Our target was a DUS-like FMN-binding domain-containing protein from Streptococcus, or possibly one domain of it. The site was mostly helical, with aromatic and aliphatic side chains interspersed with charged ones.

The target sequence was: MGNPYLFNQINHYFETGELLPDLTFEDKMKIAYEHLKRLINLKGENVAVREFRGLAPHYLRGTSGAAKLRGAISQASTLAEIEALLQLDKA

The starting design, an 86-residue minibinder, was: SKMREEFERKFKKFQNPDGTFKEDLSPEEAQEAFEKLAFFRRKAIKKAPSEKVKDRLRDLFFLLLMELAVQYPEAFDFEEVLKLLN

Predicted complex (target, then binder):
């Protein structure tokens, strides 16, 4: 789910003027979770989760229920809380 | 198209052959890559035909910018990153 796919979508748009089908909610949440894990490894959980709260609106753009989910994320303080909110702990 | 060719050409030096970002960029190189992505984001959004397409482009470029930023956290101030995204 890395940047080669994202880069290719942009290239396709630049070449054709058309967008490929959007990433699923699950795909976007997996990307967001992986980014948060990298931030935690680099800056520690406290700082990383705080920064992630500011980033969350961008990850959630266009999703149904985005405003409610952003509100819940704004109150989260741990990776586990965010993982549950992103619906990734059911695997 | 000319925009596709420019995008691919300008990013080739920052990428592995598989299209992932190189792991050995200097902070200056990582910032250069980020600034170029932000430039293409602004250009693409300005030309986009509708708000729906603009939002899709914002999503795509956001995710790609964050891939770079989390790989090179010492090169970026995330408050400045958020300013560039809006």
């Amino acid at each position: 789910m890395g940047n080669p796919y994202l880069f290719n979508q942009i290239n396709h748009y630049f070449e054709t003027g058309e967008l490929l089908p959007d990433l699923t909610f699950e795909d976007k949440m997996k990307i967001a979770y992986e980014h948060l894990k990298r931030l935690i490894n680099l800056k520690g959980e406290n700082v990383a989760v705080r920064e992630f709260r500011g980033l969350a609106p961008h990850y959630l753009r266009g999703t149904s229920g985005a405003a409610k989910l952003r509100g819940a994320i704004s109150q989260a303080s741990t990776l586990a809380e965010i993982e549950a909110l992103l619906q990734l702990d059911k695997a | 198209s000319k925009m596709r060719e420019e995008f691919e050409r300008k990013f080739k030096k920052f990428q592995n052959p598989d299209g992932t970002f190189k792991e050995d960029l200097s902070p200056e190189e990582a910032q250069e890559a980020f600034e170029k992505l932000a430039f293409f984001r602004r250009k693409a959004i300005k030309k986009a035909p509708s708000e729906k397409v603009k939002d899709r482009l914002r999503d795509l470029f956001f995710l790609l910018l964050m891939e770079l930023a989390v790989q090179y956290p010492e090169a970026f101030d995330f408050e400045e990153v958020l300013k560039l995204l809006n």

Every structure and outcome here was a computer model's prediction, and nothing was measured in a lab. Substitutions were always in the binder, made on the best design so far, the working design.

We began with Arg4→Ala/Glu8→Val/Leu82→Tyr. In helix 1, Arg4 had formed a salt bridge with target Glu15 and Glu8 had grazed Asn11; in helix 4, Leu82 had rested on target Leu55. Predicted binding improved, and this became the working design. Ala4 gave up the salt bridge, while Tyr82 kept the Leu55 contact and hydrogen-bonded to target Glu51. Tyrosine's ring and hydroxyl plausibly suited that mixed patch, though the other substitutions may have contributed.

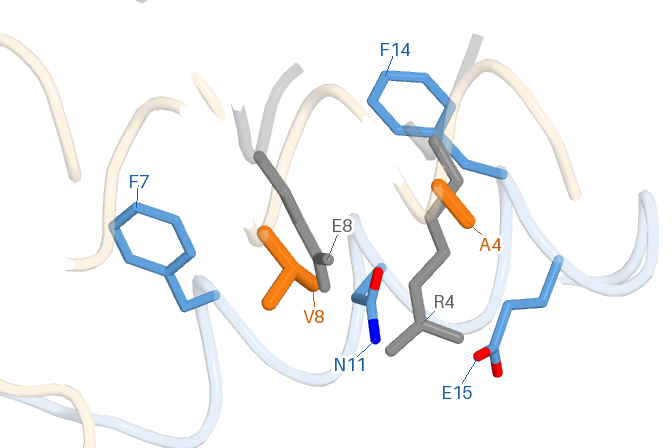
Arg4→Ala/Glu8→Val near target Asn11, Phe14 and Glu15, with old side chains gray, new ones orange and target residues blue. The close-ups each come from a single predicted structure, whose polar contacts are dashed; the text goes by what most predictions agree on, which may be fewer bonds.

Next came Met66→Glu/Gln71→Ile in helix 3, where Met66 had brushed target His35, Leu55 and Tyr59, and Gln71 had skimmed Arg38. Binding dropped sharply, according to the model. Glu66 lay against His35 and Leu55, and binder Tyr82 lost its contacts. A charge beside that leucine may have been costly.

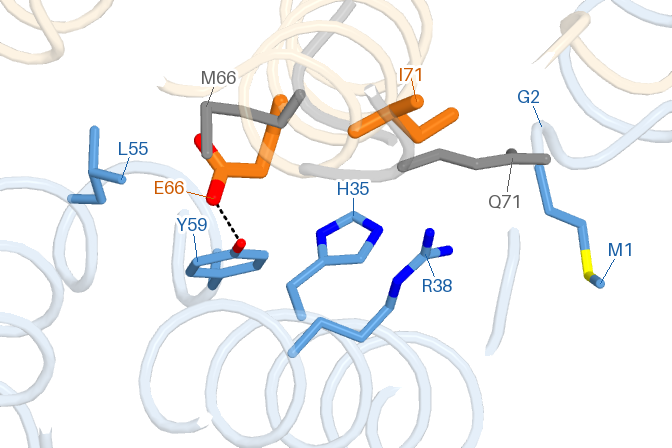
Met66→Glu/Gln71→Ile near target His35, Arg38, Leu55 and Tyr59.

In Phe61→Asp/Leu85→Lys, the phenylalanine had leaned on target Ile10 and the leucine had just reached His58. The pair was judged likely to harm binding. Neither replacement kept a lasting contact, so lost nonpolar packing was a plausible cause.

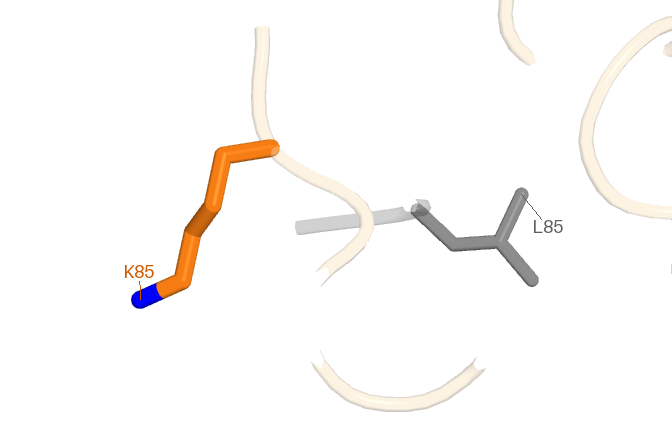
Leu85→Lys, with the old binder laid onto the new pose and no target residue close enough to draw.

Arg56→Tyr/Leu64→His altered helix 3. Arg56 had paired with target Asp22 and hydrogen-bonded to Gln9 and the Leu20 backbone; Leu64 had met target Leu6 and Phe7. Relative to the working design, the modelled association weakened. Tyr56 kept the hydrogen bonds without the salt bridge, and His64 added backbone hydrogen bonds. These apparently did not repay the lost charge or the added polarity among nonpolar neighbours.

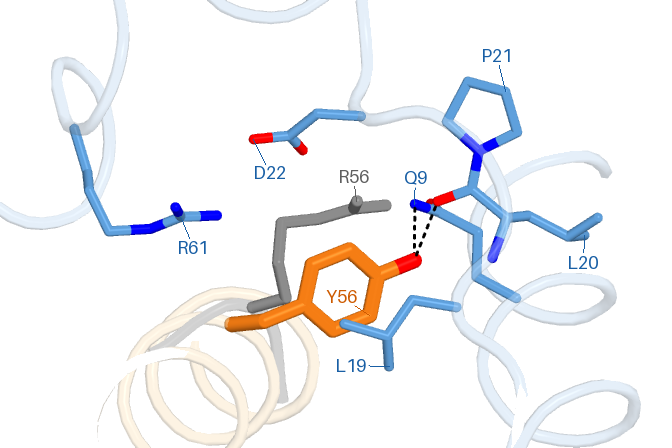
Arg56→Tyr near target Gln9, Leu19, Leu20 and Asp22.

Thr20→Gln/Phe61→Met changed a loop residue on target Pro4 and the ring on Ile10. The prediction was much weaker binding. Gln20 scarcely reached Pro4, Met61 still met Ile10, and binder Tyr82 lost its hydrogen bond. The local changes did not readily explain so large a fall.

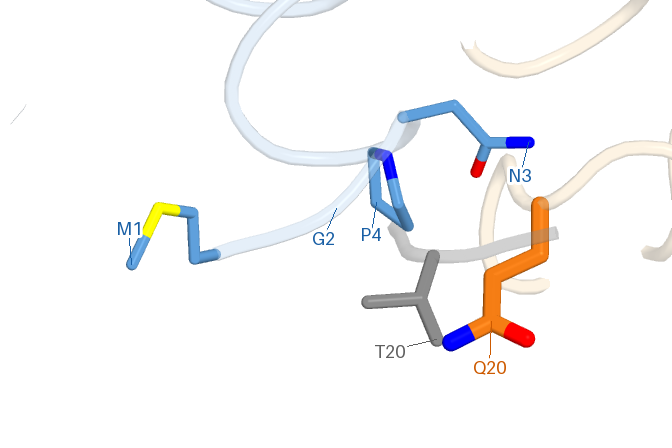
Thr20→Gln near target Asn3 and Pro4.

Then came Phe7→Gln/Glu23→Val/Leu63→Thr. Binder Phe7 had covered target Phe7, Ile10 and Phe14, Glu23 had had no regular partner, and Leu63 had met target Leu6, Ile31 and Tyr59. Computed binding held about steady. Gln7 disengaged and Thr63 let go of Tyr59, but binder Val8, Leu37 and Lys43 found the target's phenylalanines, perhaps compensating.

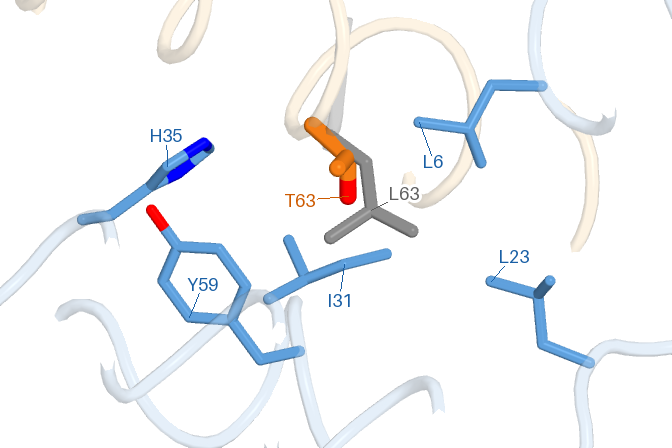
Leu63→Thr near target Leu6, Ile31 and Tyr59.

In Gln15→Phe/Leu64→Ala/Tyr82→Ile, Gln15 and Leu64 had shared target Phe7, Leu64 had also met Leu6, and Tyr82 had bonded to Glu51. The combination was expected to be detrimental to binding. Phe15 stayed on target Phe7, but Ala64 made only faint contact and Ile82 could not replace the hydrogen bond. Either loss could have mattered.

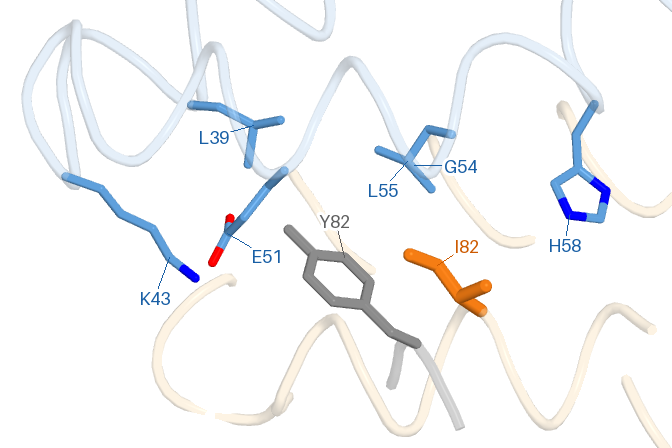
Tyr82→Ile near target Glu51, Gly54 and Leu55.

Val8→Asn/Thr20→Lys/Leu64→Ile replaced residues that had, respectively, grazed target Asn11, touched Pro4, and met Leu6 and Phe7. The predicted association hardly changed. Asn8 hydrogen-bonded to Asn11 and the Lys20 backbone to target Asn3, while polar contacts elsewhere disappeared. Ile64 retained leucine's partners, suggesting that similar nonpolar bulk sufficed.

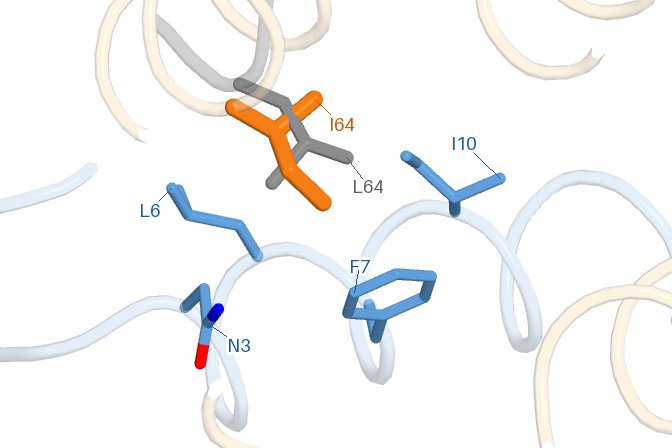
Leu64→Ile near target Asn3, Leu6, Phe7 and Ile10.

With Phe21→Tyr/Phe62→Trp, the first ring had lacked a consistent partner, and the second had lain against target Leu55, His58 and Tyr59. Binding was predicted to be about the same. Tyr21 brushed target Gly2, and Trp62 kept its neighbours while hydrogen-bonding to Tyr59. There seemed to be room for a larger ring, without a clear reward.

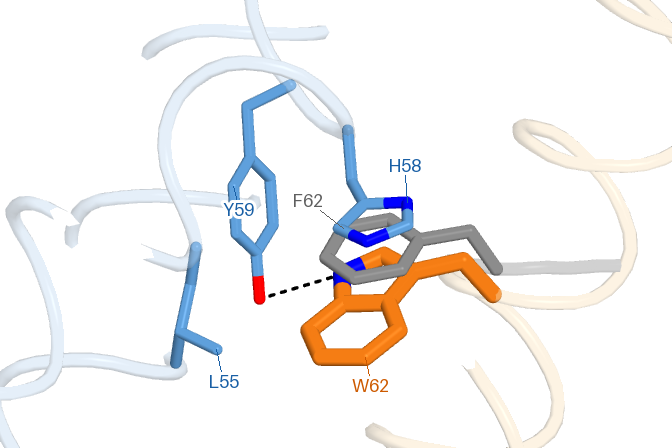
Phe62→Trp near target Leu55, His58 and Tyr59.

The next variant was Glu23→Asp/Phe40→Arg/Leu63→Glu. Glu23 had stood clear, Phe40 in helix 2 had touched target Phe14, and Leu63 had sat among Leu6, Ile31 and Tyr59. Modelled binding fell steeply. Arg40 and Glu63 kept those partners, and helix 1 lost contacts. Charges against nonpolar surface were the likely problem, since they shed water at a high price.

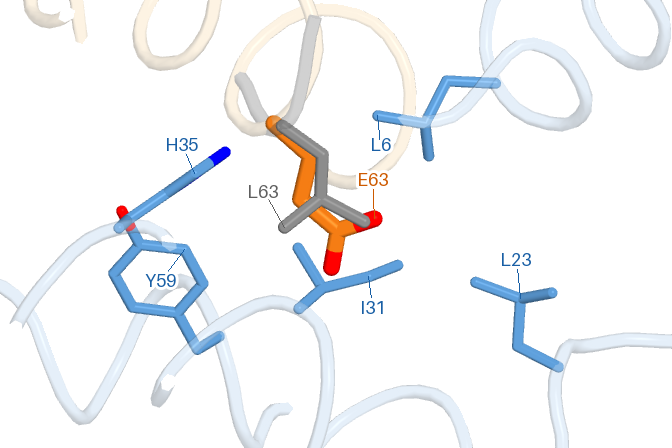
Leu63→Glu near target Leu6, Ile31 and Tyr59.

Ala44→Phe/Arg56→Met changed a helix 2 contact with target Phe14 and the arginine paired with Asp22. It was predicted to hurt binding. Phe44 still met Phe14, but binder Met3 and Phe40 no longer did, and Met56 made no hydrogen bond or salt bridge. Crowding and lost polar bonds were both possible reasons.

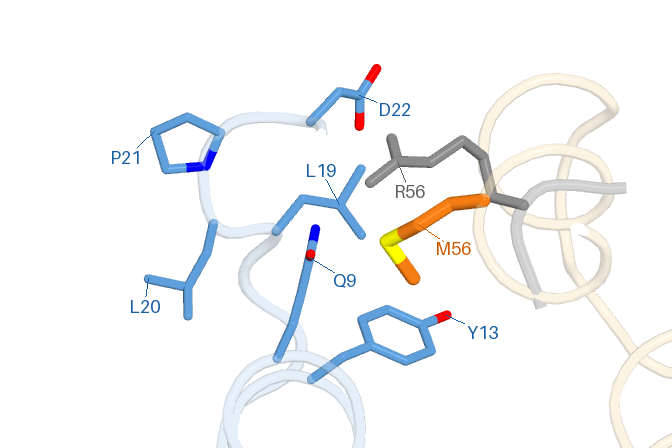
Arg56→Met near target Gln9, Tyr13, Leu19 and Asp22.

Asp59→Thr/Glu67→Asp lay in helix 3. Asp59 had formed salt bridges with target Lys28 and Arg61 but sat near the like-charged Asp22; Glu67 had only skimmed target Asn3 and His35. The computed association strengthened, and this became the working design. Thr59 hydrogen-bonded to Arg61, and Asp67 to His35. Relief of repulsion, a better-placed short acid, or both may have helped.

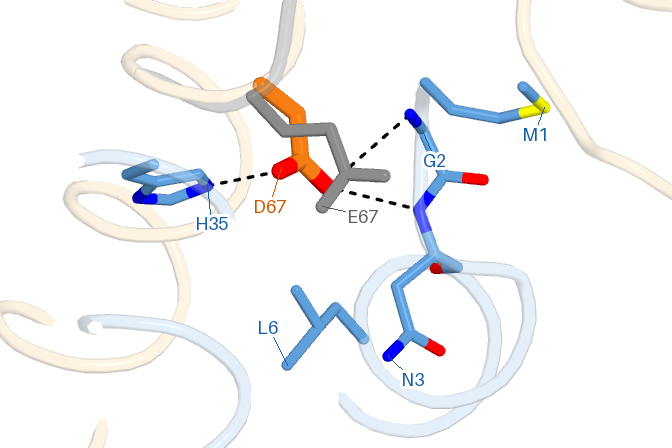
Glu67→Asp near target Asn3, Leu6 and His35.

In Val8→Lys/Met66→Val, Val8 had lightly touched target Phe7 and Asn11, and Met66 had rested on His35. Predicted binding weakened. Lys8 gained a salt bridge with target Glu15 and Val66 stayed on His35, but binder Tyr82 parted from Glu51. Branched valine, a poor helix former, may have shifted the fit.

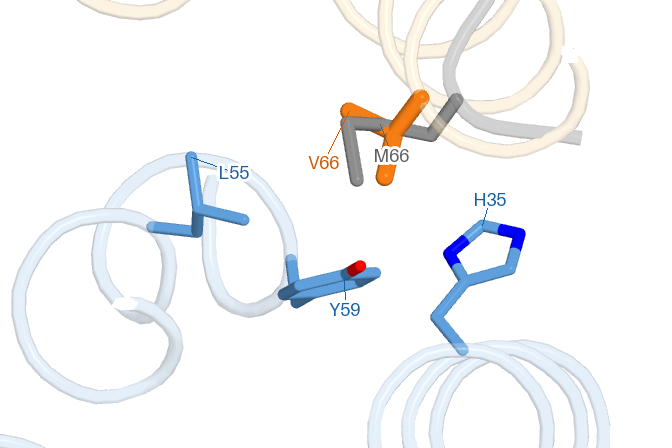
Met66→Val near target His35, Leu55 and Tyr59.

Of the residues changed in Glu29→Asp/Arg56→Gln/Glu74→Leu, only Arg56 had engaged the target, at Gln9, Leu19, Leu20 and Asp22. Binding declined in the model. Gln56 retained just Leu19 and the other two stayed clear, pointing to the arginine's lost network as the likeliest cause.

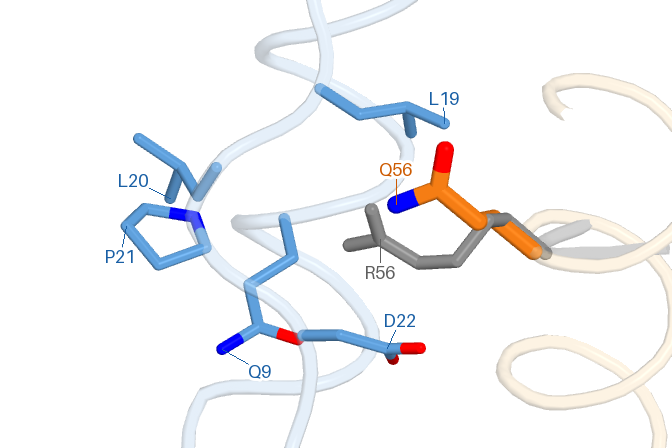
Arg56→Gln near target Gln9, Leu19, Leu20 and Asp22.

Phe11→Leu/Glu74→Leu replaced a helix 1 ring on target Phe7 and a loop residue without a stable contact. The pair was expected to be roughly neutral for binding. Leu11 preserved the contact and Leu74 made none, so an aliphatic side chain seemed adequate at position 11.

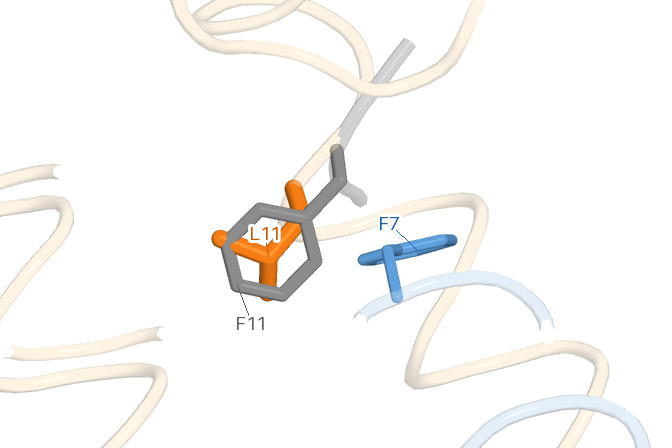
Phe11→Leu near target Phe7.

In Phe7→Leu/Val53→Glu/Phe78→Tyr, binder Phe7 had spanned target Phe7, Ile10, Asn11 and Phe14; Val53 had met Tyr13, and Phe78 had met Leu39 and Lys43. Relative to the working design, the predicted association weakened. Leu7 lost Ile10 and Asn11, Glu53 hydrogen-bonded to Tyr13 and touched target Leu19, and Tyr78 kept its partners. Since glutamine at position 7 had been tolerated earlier, the lost ring was an uncertain explanation; the new charge beside Leu19 may have mattered too.

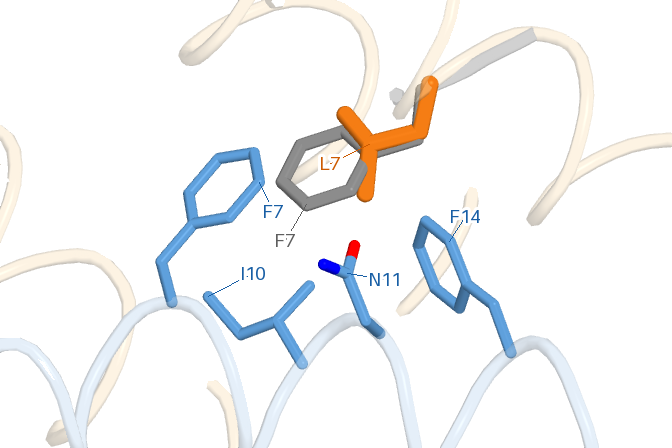
Binder Phe7→Leu near target Phe7, Ile10, Asn11 and Phe14.

The best design overall thus carried Arg4→Ala/Glu8→Val/Asp59→Thr/Glu67→Asp/Leu82→Tyr. It was predicted to bind better than the start, with a confidently modelled interface.

Its sequence was: SKMAEEFVRKFKKFQNPDGTFKEDLSPEEAQEAFEKLAFFRRKAIKKAPSEKVKDRLRTLFFLLLMDLAVQYPEAFDFEEVYKLLN

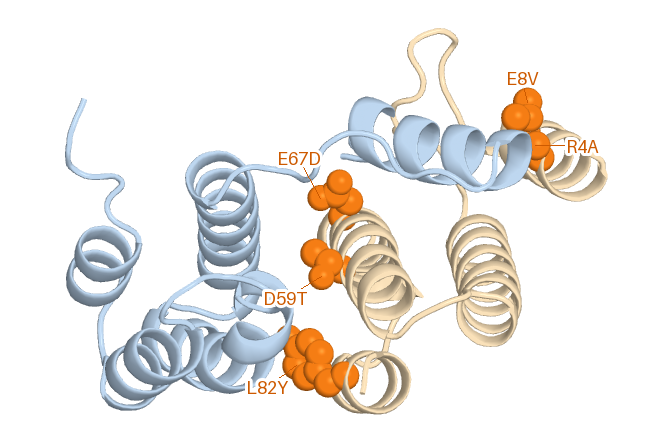
The whole final complex, with the target pale blue, the binder pale orange and side chains that differ from the start as orange spheres.

So what did this target want from a binder? Because substitutions came in groups, the lessons were inferences. Helix 3 carried much of the interface, and there the predictions favored arginine at 56, facing target Asp22, with nonpolar bulk further along: phenylalanine at 61, an aromatic ring at 62, an uncharged residue such as leucine at 63, leucine or isoleucine at 64, and methionine at 66. They also favored hydrogen-bonding partners for target Arg61, His35 and Glu51, supplied by binder Thr59, Asp67 and Tyr82. Every variant that lost the Tyr82 bond was predicted to bind less well.

Helices 1 and 2 covered target Phe7 and Phe14 with mostly nonpolar side chains, with some latitude at binder positions 7 and 11. The predictions went against variants that replaced Arg56, shrank Leu64 to alanine, or put charges at binder positions 40, 61, 63 or 66, where the target offered largely nonpolar surface.